# Mutating a minibinder against a GNAT family N-acetyltransferase

Our target was a GNAT family N-acetyltransferase, a type of enzyme that transfers acetyl groups from acetyl-CoA. The site spanned helices, strands and loops, mixing charged side chains with aromatic and aliphatic ones.

Target sequence: MIVRPVTASDWQTYRDLRLRALHESPDAFGSTYEHESARADNEWQTRISAVASSSSAEAFFAIRGNEVCGLVWCKASGVEAAVVEIFQMWVAPNARGFGVGRALLERATNWASSHGAQCVRLGVTIADSPAMRLYTAGGLHPVGVPEPLREGSALMSQSMELTLGEYRDREEHDQ

We began with a 73-residue minibinder: GPVEAVEKALKSWDFKELYFLLKNNDFTISQLLNFEKKMYNFFQKYGKKFTKKELKDFKKAFKEVDDKIYQKN

Predicted complex (target, then binder):
């Protein structure tokens, strides 16, 4: 199993994987298959080209054999210093139970640490789910008040955070 | 147009209106990326001068544009 960055040339693979994730796991995301499947191909290409050229964002595929089976994005906040947000975490059902989600979370967390983040933050649907178990096992804790997953939804999303190592702040700490 | 209205709200420091316009209009990914870039540069240049209310409202608007680009949650 390999975890690698998404490149600009991966935009069609990303589009197909994202649409599959939205169709198969609609309760995991605020976005919907209906809205995203209507999006023109040039908008998919534009999004992926922007992230591939960014120093403040990265997306990763997980690959088993020759099949892309998982996705995660991470992005440094432009207005909340030292916070990296993690989103669009998904593992294909036939790849679950093999540590793919953990590998994606570790890769995103390592990316955040290498970019000077003090914490990572994500939203997850409140449910007894593989995603919630993954994040809890990874040490993430709830922060803030739950919000509806989508406008009018009965499903609630919970923000969760993991504090990264203290030694990244040693210079500020001594002052 | 809506693009012009967004840019005017930003230049006027009207971050409550900025949020409203970003939430209630449909923009392409290219337009949203351009707004994010302009808002980021604006924040780098002027963010230290924001009142507490301006900072709160700006962060809410910035989150709205990012949520639409990156489909967070």
């Amino acid at each position: 199993m390999i975890v690698r960055p998404v490149t600009a040339s991966d935009w069609q693979t990303y589009r197909d994987l994202r649409l599959r994730a939205l169709h198969e796991s609609p309760d995991a995301f605020g976005s919907t298959y209906e809205h995203e499947s209507a999006r023109a191909d040039n908008e998919w290409q534009t999004r992926i080209s922007a992230v591939a050229s960014s120093s403040s964002a990265e997306a990763f595929f997980a690959i088993r054999g020759n099949e892309v089976c998982g996705l995660v994005w991470c992005k440094a906040s432009g207005v909340e210093a030292a916070v990296v947000e993690i989103f669009q975490m998904w593992v294909a059902p036939n790849a679950r139970g093999f540590g793919v989600g953990r590998a994606l979370l570790e890769r995103a967390t390592n990316w955040a640490s290498s970019h000077g983040a003090q914490c990572v933050r994500l939203g997850v649907t409140i449910a007894d789910s593989p995603a919630m178990r993954l994040y809890t096992a990874g040490g993430l804790h709830p922060v803030g008040v739950p919000e509806p997953l989508r406008e009018g939804s009965a499903l609630m999303s919970q923000s969760m955070e993991l504090t990264l190592g203290e030694y990244r702040d040693r210079e500020e700490h001594d002052q | 147009g809506p693009v012009e209205a967004v840019e005017k709200a930003l230049k006027s420091w009207d971050f409550k209106e900025l949020y409203f316009l970003l939430k209630n209009n449909d923009f392409t990914i290219s337009q949203l990326l351009n707004f994010e870039k302009k808002m980021y540069n604006f924040f780098q240049k002027y963010g230290k001068k924001f009142t507490k209310k301006e900072l709160k409202d700006f962060k809410k608007a910035f989150k709205e544009v990012d949520d639409k680009i990156y489909q967070k949650n």

Every structure and outcome you will meet here was computed, not measured. At the start, the binder's third and fourth helices gathered around the target's V79 loop and K75, while its tail reached toward the target's G30 and S31. Each candidate was built on the current lead, initially this design, and compared with it.

## Q71H

Our first candidate, Q71H, came out behind in the prediction. In the binder's tail, glutamine had packed against the target's S31, E36 and R47, hydrogen bonding to that E36. Histidine kept the bond and added others to target R18, R39 and R47, but left S31. More hydrogen bonds did not make a better design.

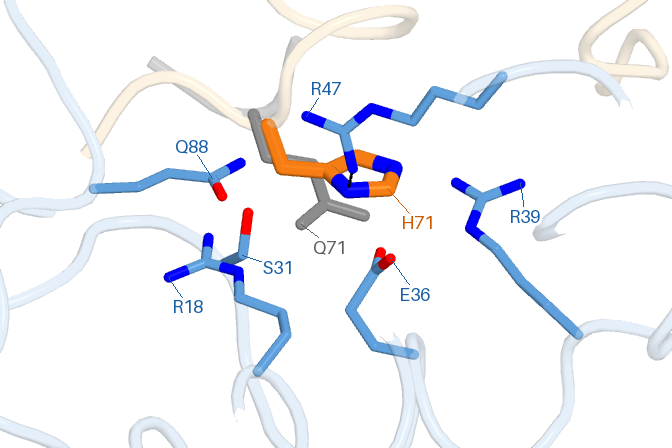
Q71H near target R18, S31, E36, R39 and R47, with the old side chain gray, the new one orange and target residues blue. Here and below, any dashes link polar atoms that lie close in one sampled model; a bond that most other predictions lack is treated as absent in the text.

## T28I/L33F

T28I/L33F was far inferior by the score. Binder T28, in a loop, had grazed target E43, and L33, on helix 3, had rested on target A50. Afterward, the binder could not be placed reliably. Phenylalanine may have been too bulky, but we cannot separate the two mutations.

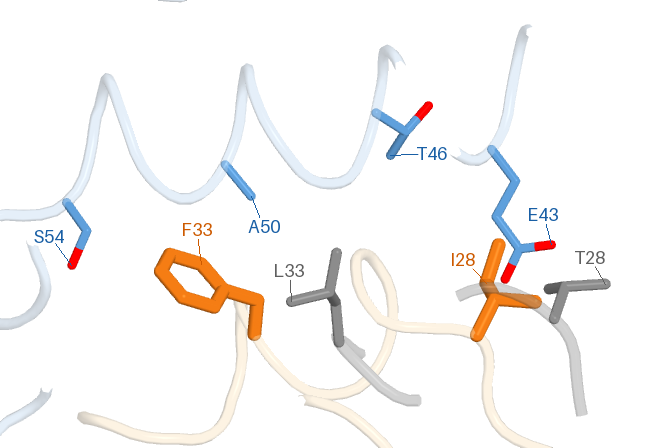
T28I/L33F with target E43, T46, A50 and S54.

## L33M/F58L

With L33M/F58L, the prediction put the candidate behind. Methionine still lay against target A50, but on helix 4, leucine lost the hold that F58 had on target V79. The smaller side chain perhaps fell short, though methionine could share the blame.

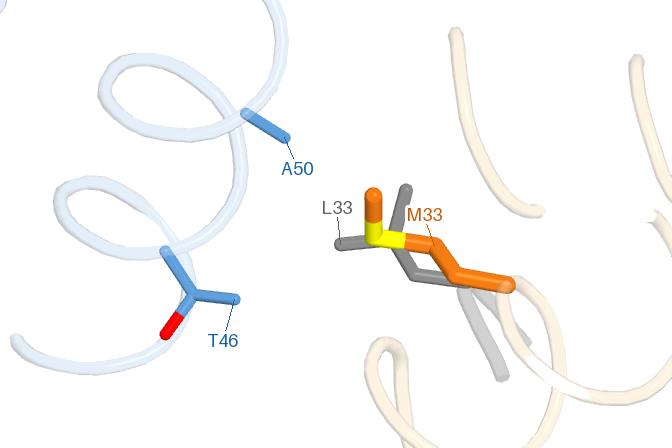
L33M beside target T46 and A50.

## K59M

K59M came out about level. Methionine packed on target V79 from helix 4, as lysine had, and binder N73 picked up packing on target G30. Presumably lysine's hydrocarbon stem made the contact, so its charge was dispensable. The lead stayed.

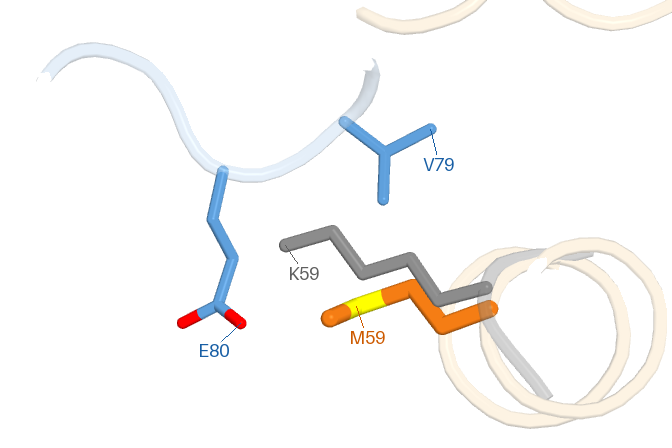
K59M beside target V79 and E80.

## F43R/D66M

Next, F43R/D66M fell far behind in the prediction, with no dependable pose. Binder F43, on helix 3, had covered target V79, and D66, on helix 4, had formed a salt bridge with target K75. We had put charge at a greasy contact and removed it from an ionic one; either could have hurt.

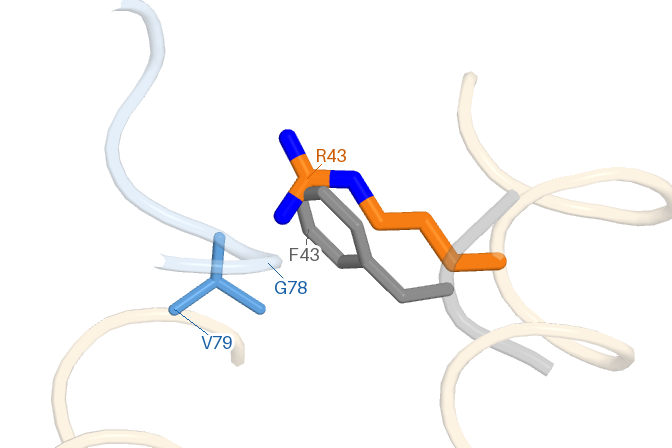
F43R laid onto the earlier design's pose, near target G78 and V79.

## F62L

The score left F62L roughly even with the lead, which we kept. Leucine took over phenylalanine's packing on target V79 from helix 4, and binder Y40 gained a hydrogen bond to target K75. Apparently, touching V79 from here did not require a ring.

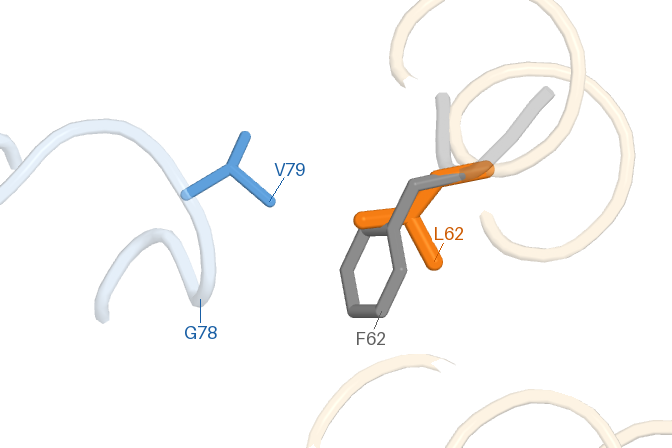
F62L beside target G78 and V79.

## E36Q/Q71K

E36Q/Q71K proved inferior by the score. On helix 3, binder E36's salt bridge with target K75 dwindled to a glancing contact. The new lysine's backbone hydrogen bonded to target R18 and Q88, but its positive charge sat near target R39. Lost attraction and added repulsion are both plausible causes.

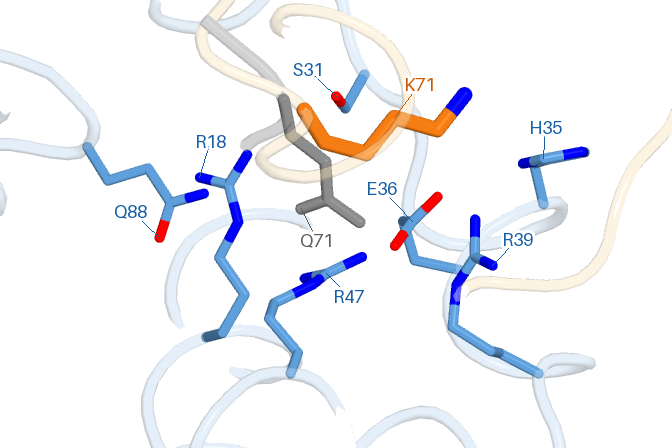
Q71K among target R18, S31, E36, R39, R47 and Q88.

## Q44L

Q44L made little difference to the prediction and was not kept. This helix 3 glutamine had only brushed target G78, and leucine made no lasting contact, so there was probably little to lose.

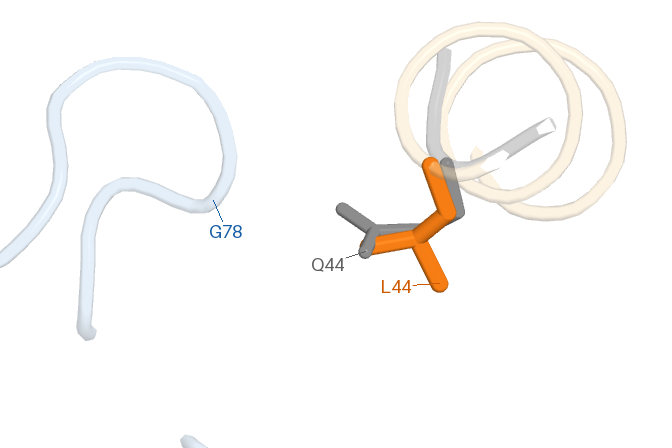
Q44L near target G78.

## L33A/E36I

By the score, L33A/E36I was greatly inferior, and no trustworthy pose emerged. Alanine shortened the side chain that had met target A50, while isoleucine removed a charged partner of target K75. Helix 3 may have needed either contact, or both.

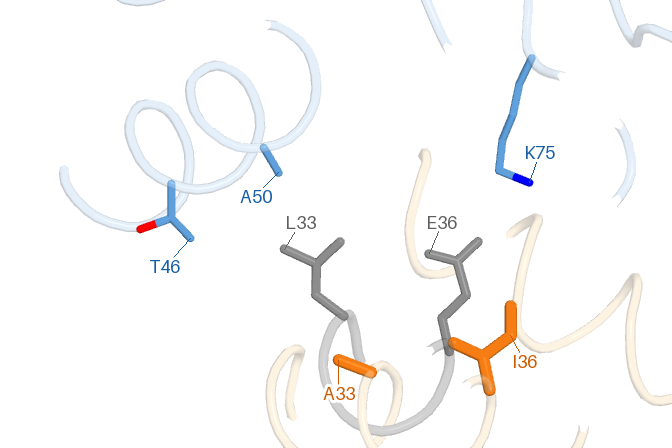
L33A/E36I with target T46, A50 and K75.

## F62Y

F62Y came out ahead in the prediction and became the current lead. Tyrosine kept the packing on target V79 and extended it to G78. Elsewhere, binder N73 traded its backbone bond with target G30 for contacts with target A28 and F29. Since leucine had merely matched phenylalanine, tyrosine's longer reach along the loop is a reasonable explanation.

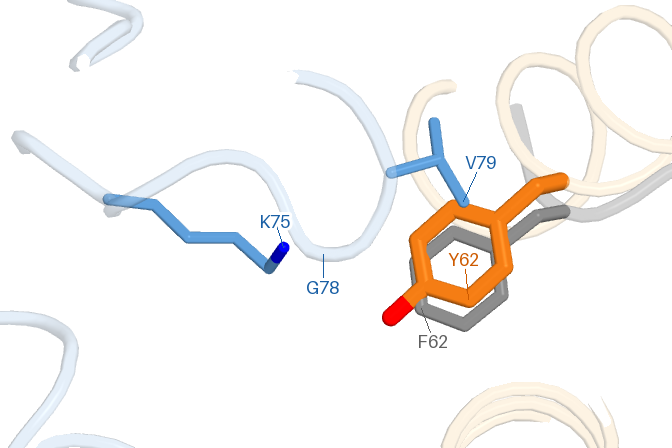
F62Y with target K75, G78 and V79.

## L33M/Y70M

On this new lead, L33M/Y70M finished far behind in the prediction, without a credible pose. L33 had touched target A50, while Y70, on helix 4, had nestled against target W73, K75 and F87. Methionine at 33 had allowed a pose earlier, so suspicion falls on the lost ring, though this pair cannot prove it.

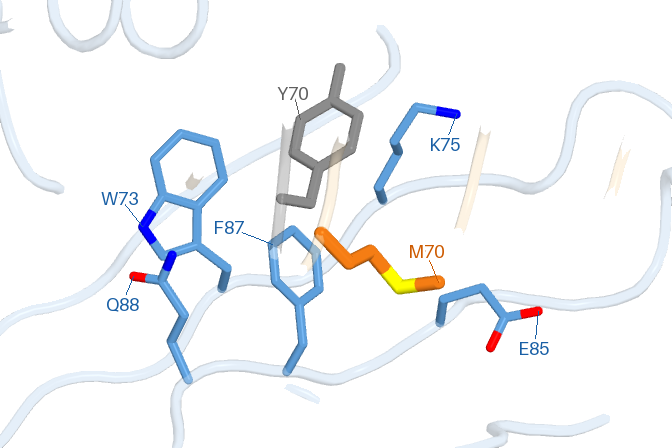
Y70M among target W73, K75, E85, F87 and Q88.

## E36W

E36W was markedly inferior by the score. Tryptophan scarcely reached target K75, where glutamate had formed a salt bridge. Other contacts shifted too: binder Y70 gained target V51 and A57, while binder I29 lost target R39. Every candidate that removed this acid fared worse, suggesting that its charge mattered.

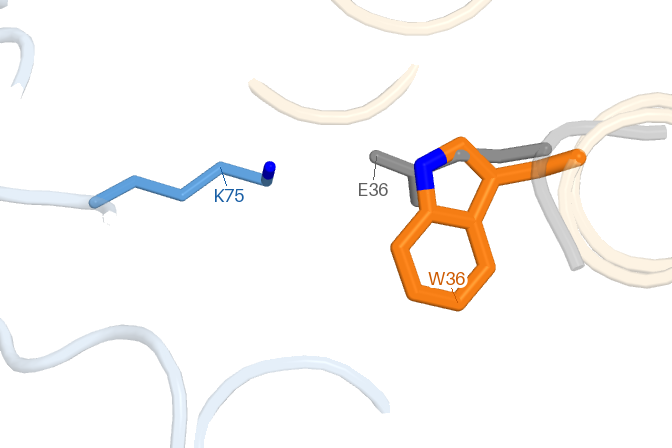
E36W beside target K75.

## F43E

The prediction placed F43E far behind and offered no reliable pose. Here the binder ring covering target V79 was replaced with nothing else changed. As with arginine earlier, a charged side chain was probably a poor partner for valine's nonpolar surface.

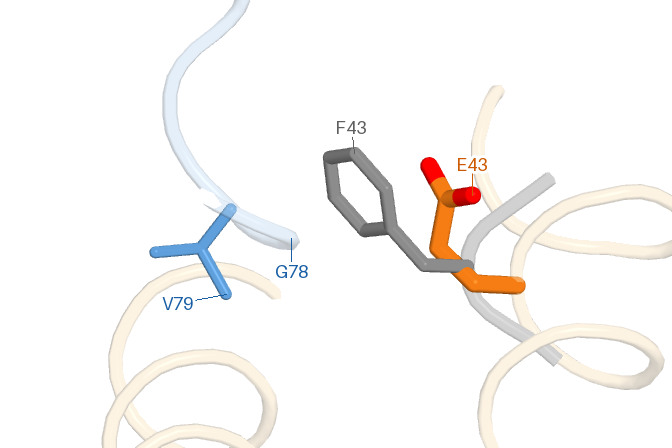
F43E near target G78 and V79.

## Y70Q

Y70Q, too, was far inferior by the score, leaving the binder's placement uncertain. Glutamine could still offer the backbone that had bonded to target Q88, but no broad face for target W73, K75 and F87. Taken with the methionine candidate, this points to a need for the aromatic ring.

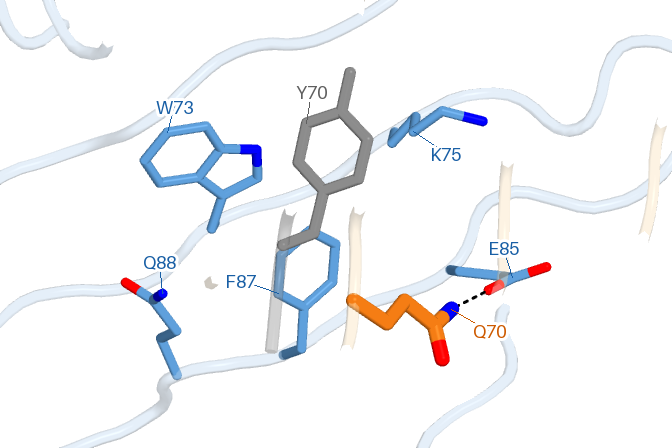
Y70Q among target W73, K75, E85, F87 and Q88.

## V65I/Q71G

V65I/Q71G came out far ahead in the prediction and took over as the current lead. Position 65, on helix 4, had no persistent target contact before or after. Glycine gave up the hydrogen bonds Q71 then made to target R18, S31 and E36, and only skimmed S31. Meanwhile, binder K63 gained a salt bridge with target E147, K72 packed on target L149, and I29 regained packing on target E43.

Perhaps glycine let the tail settle in a way that glutamine, histidine and lysine could not. Isoleucine might also have steadied the helix, and neither mutation was tested alone.

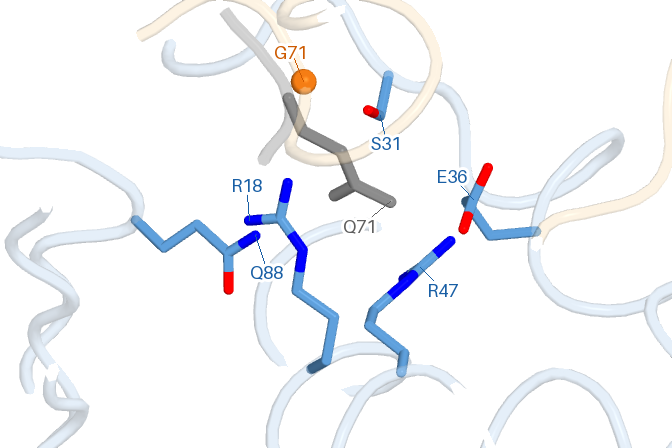
Q71G near target R18, S31, E36, R47 and Q88.

## K11L/L21I

K11L/L21I came out behind in the prediction. These positions, on helices 1 and 2, stayed clear of the target. Yet binder K63 lost its bridge to target E147, and K72 lost its backbone bond to target G30 while gaining a bridge to target E85. The effect was presumably indirect; the contacts do not reveal how it arose.

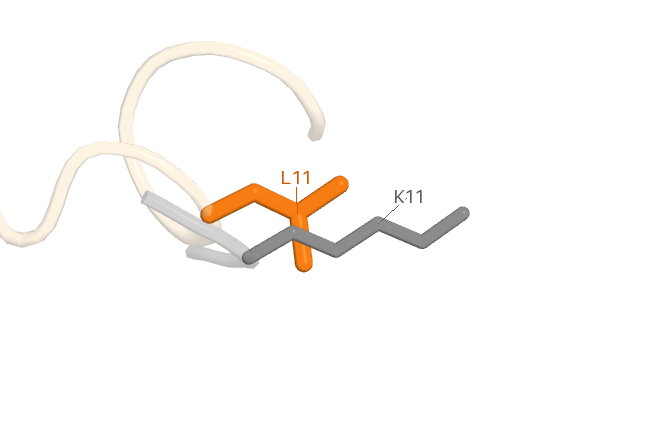
K11L, with no target residue close enough to be drawn.

## What this target wants from a binder

The best design carried F62Y/V65I/Q71G. It was far superior to the start by the score, and its interface was predicted with confidence.

Final sequence: GPVEAVEKALKSWDFKELYFLLKNNDFTISQLLNFEKKMYNFFQKYGKKFTKKELKDFKKAYKEIDDKIYGKN

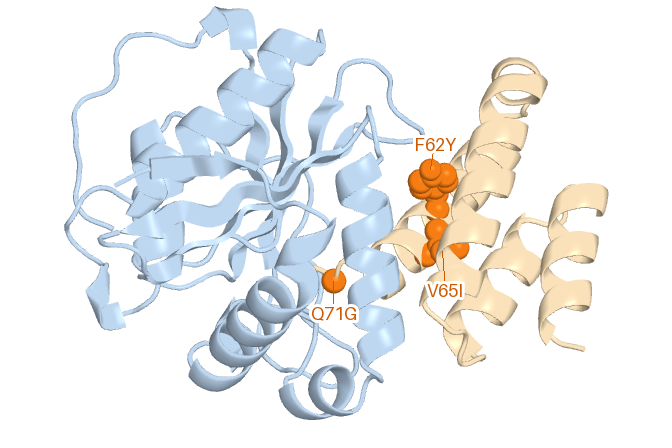
The final complex, with the target pale blue, the binder pale orange and side chains that differ from the start as orange spheres.

The predictions favor a largely aromatic cover over the target's G78 and V79, supplied by binder Y40, F43, F58 and Y62, with lysine or methionine at 59. They favor an aromatic ring at binder position 70 against target W73, K75 and F87. They also favor acids facing target K75, with clearer evidence for binder E36 than for D66.

In the final model, binder I29 packed on target R39, E43 and R47, and binder K63 and K72 paired with target E147. Glycine at 71, introduced alongside I65, accompanied a tail whose N73 reached target F29, T125 and S157.

By these predictions, we should avoid charge at binder position 43, loss of the acid at 36 or the ring at 70, and histidine at 71. We should also be wary of judging a mutation by its own contacts, since the large predicted gain came as one residue gave up its hydrogen bonds.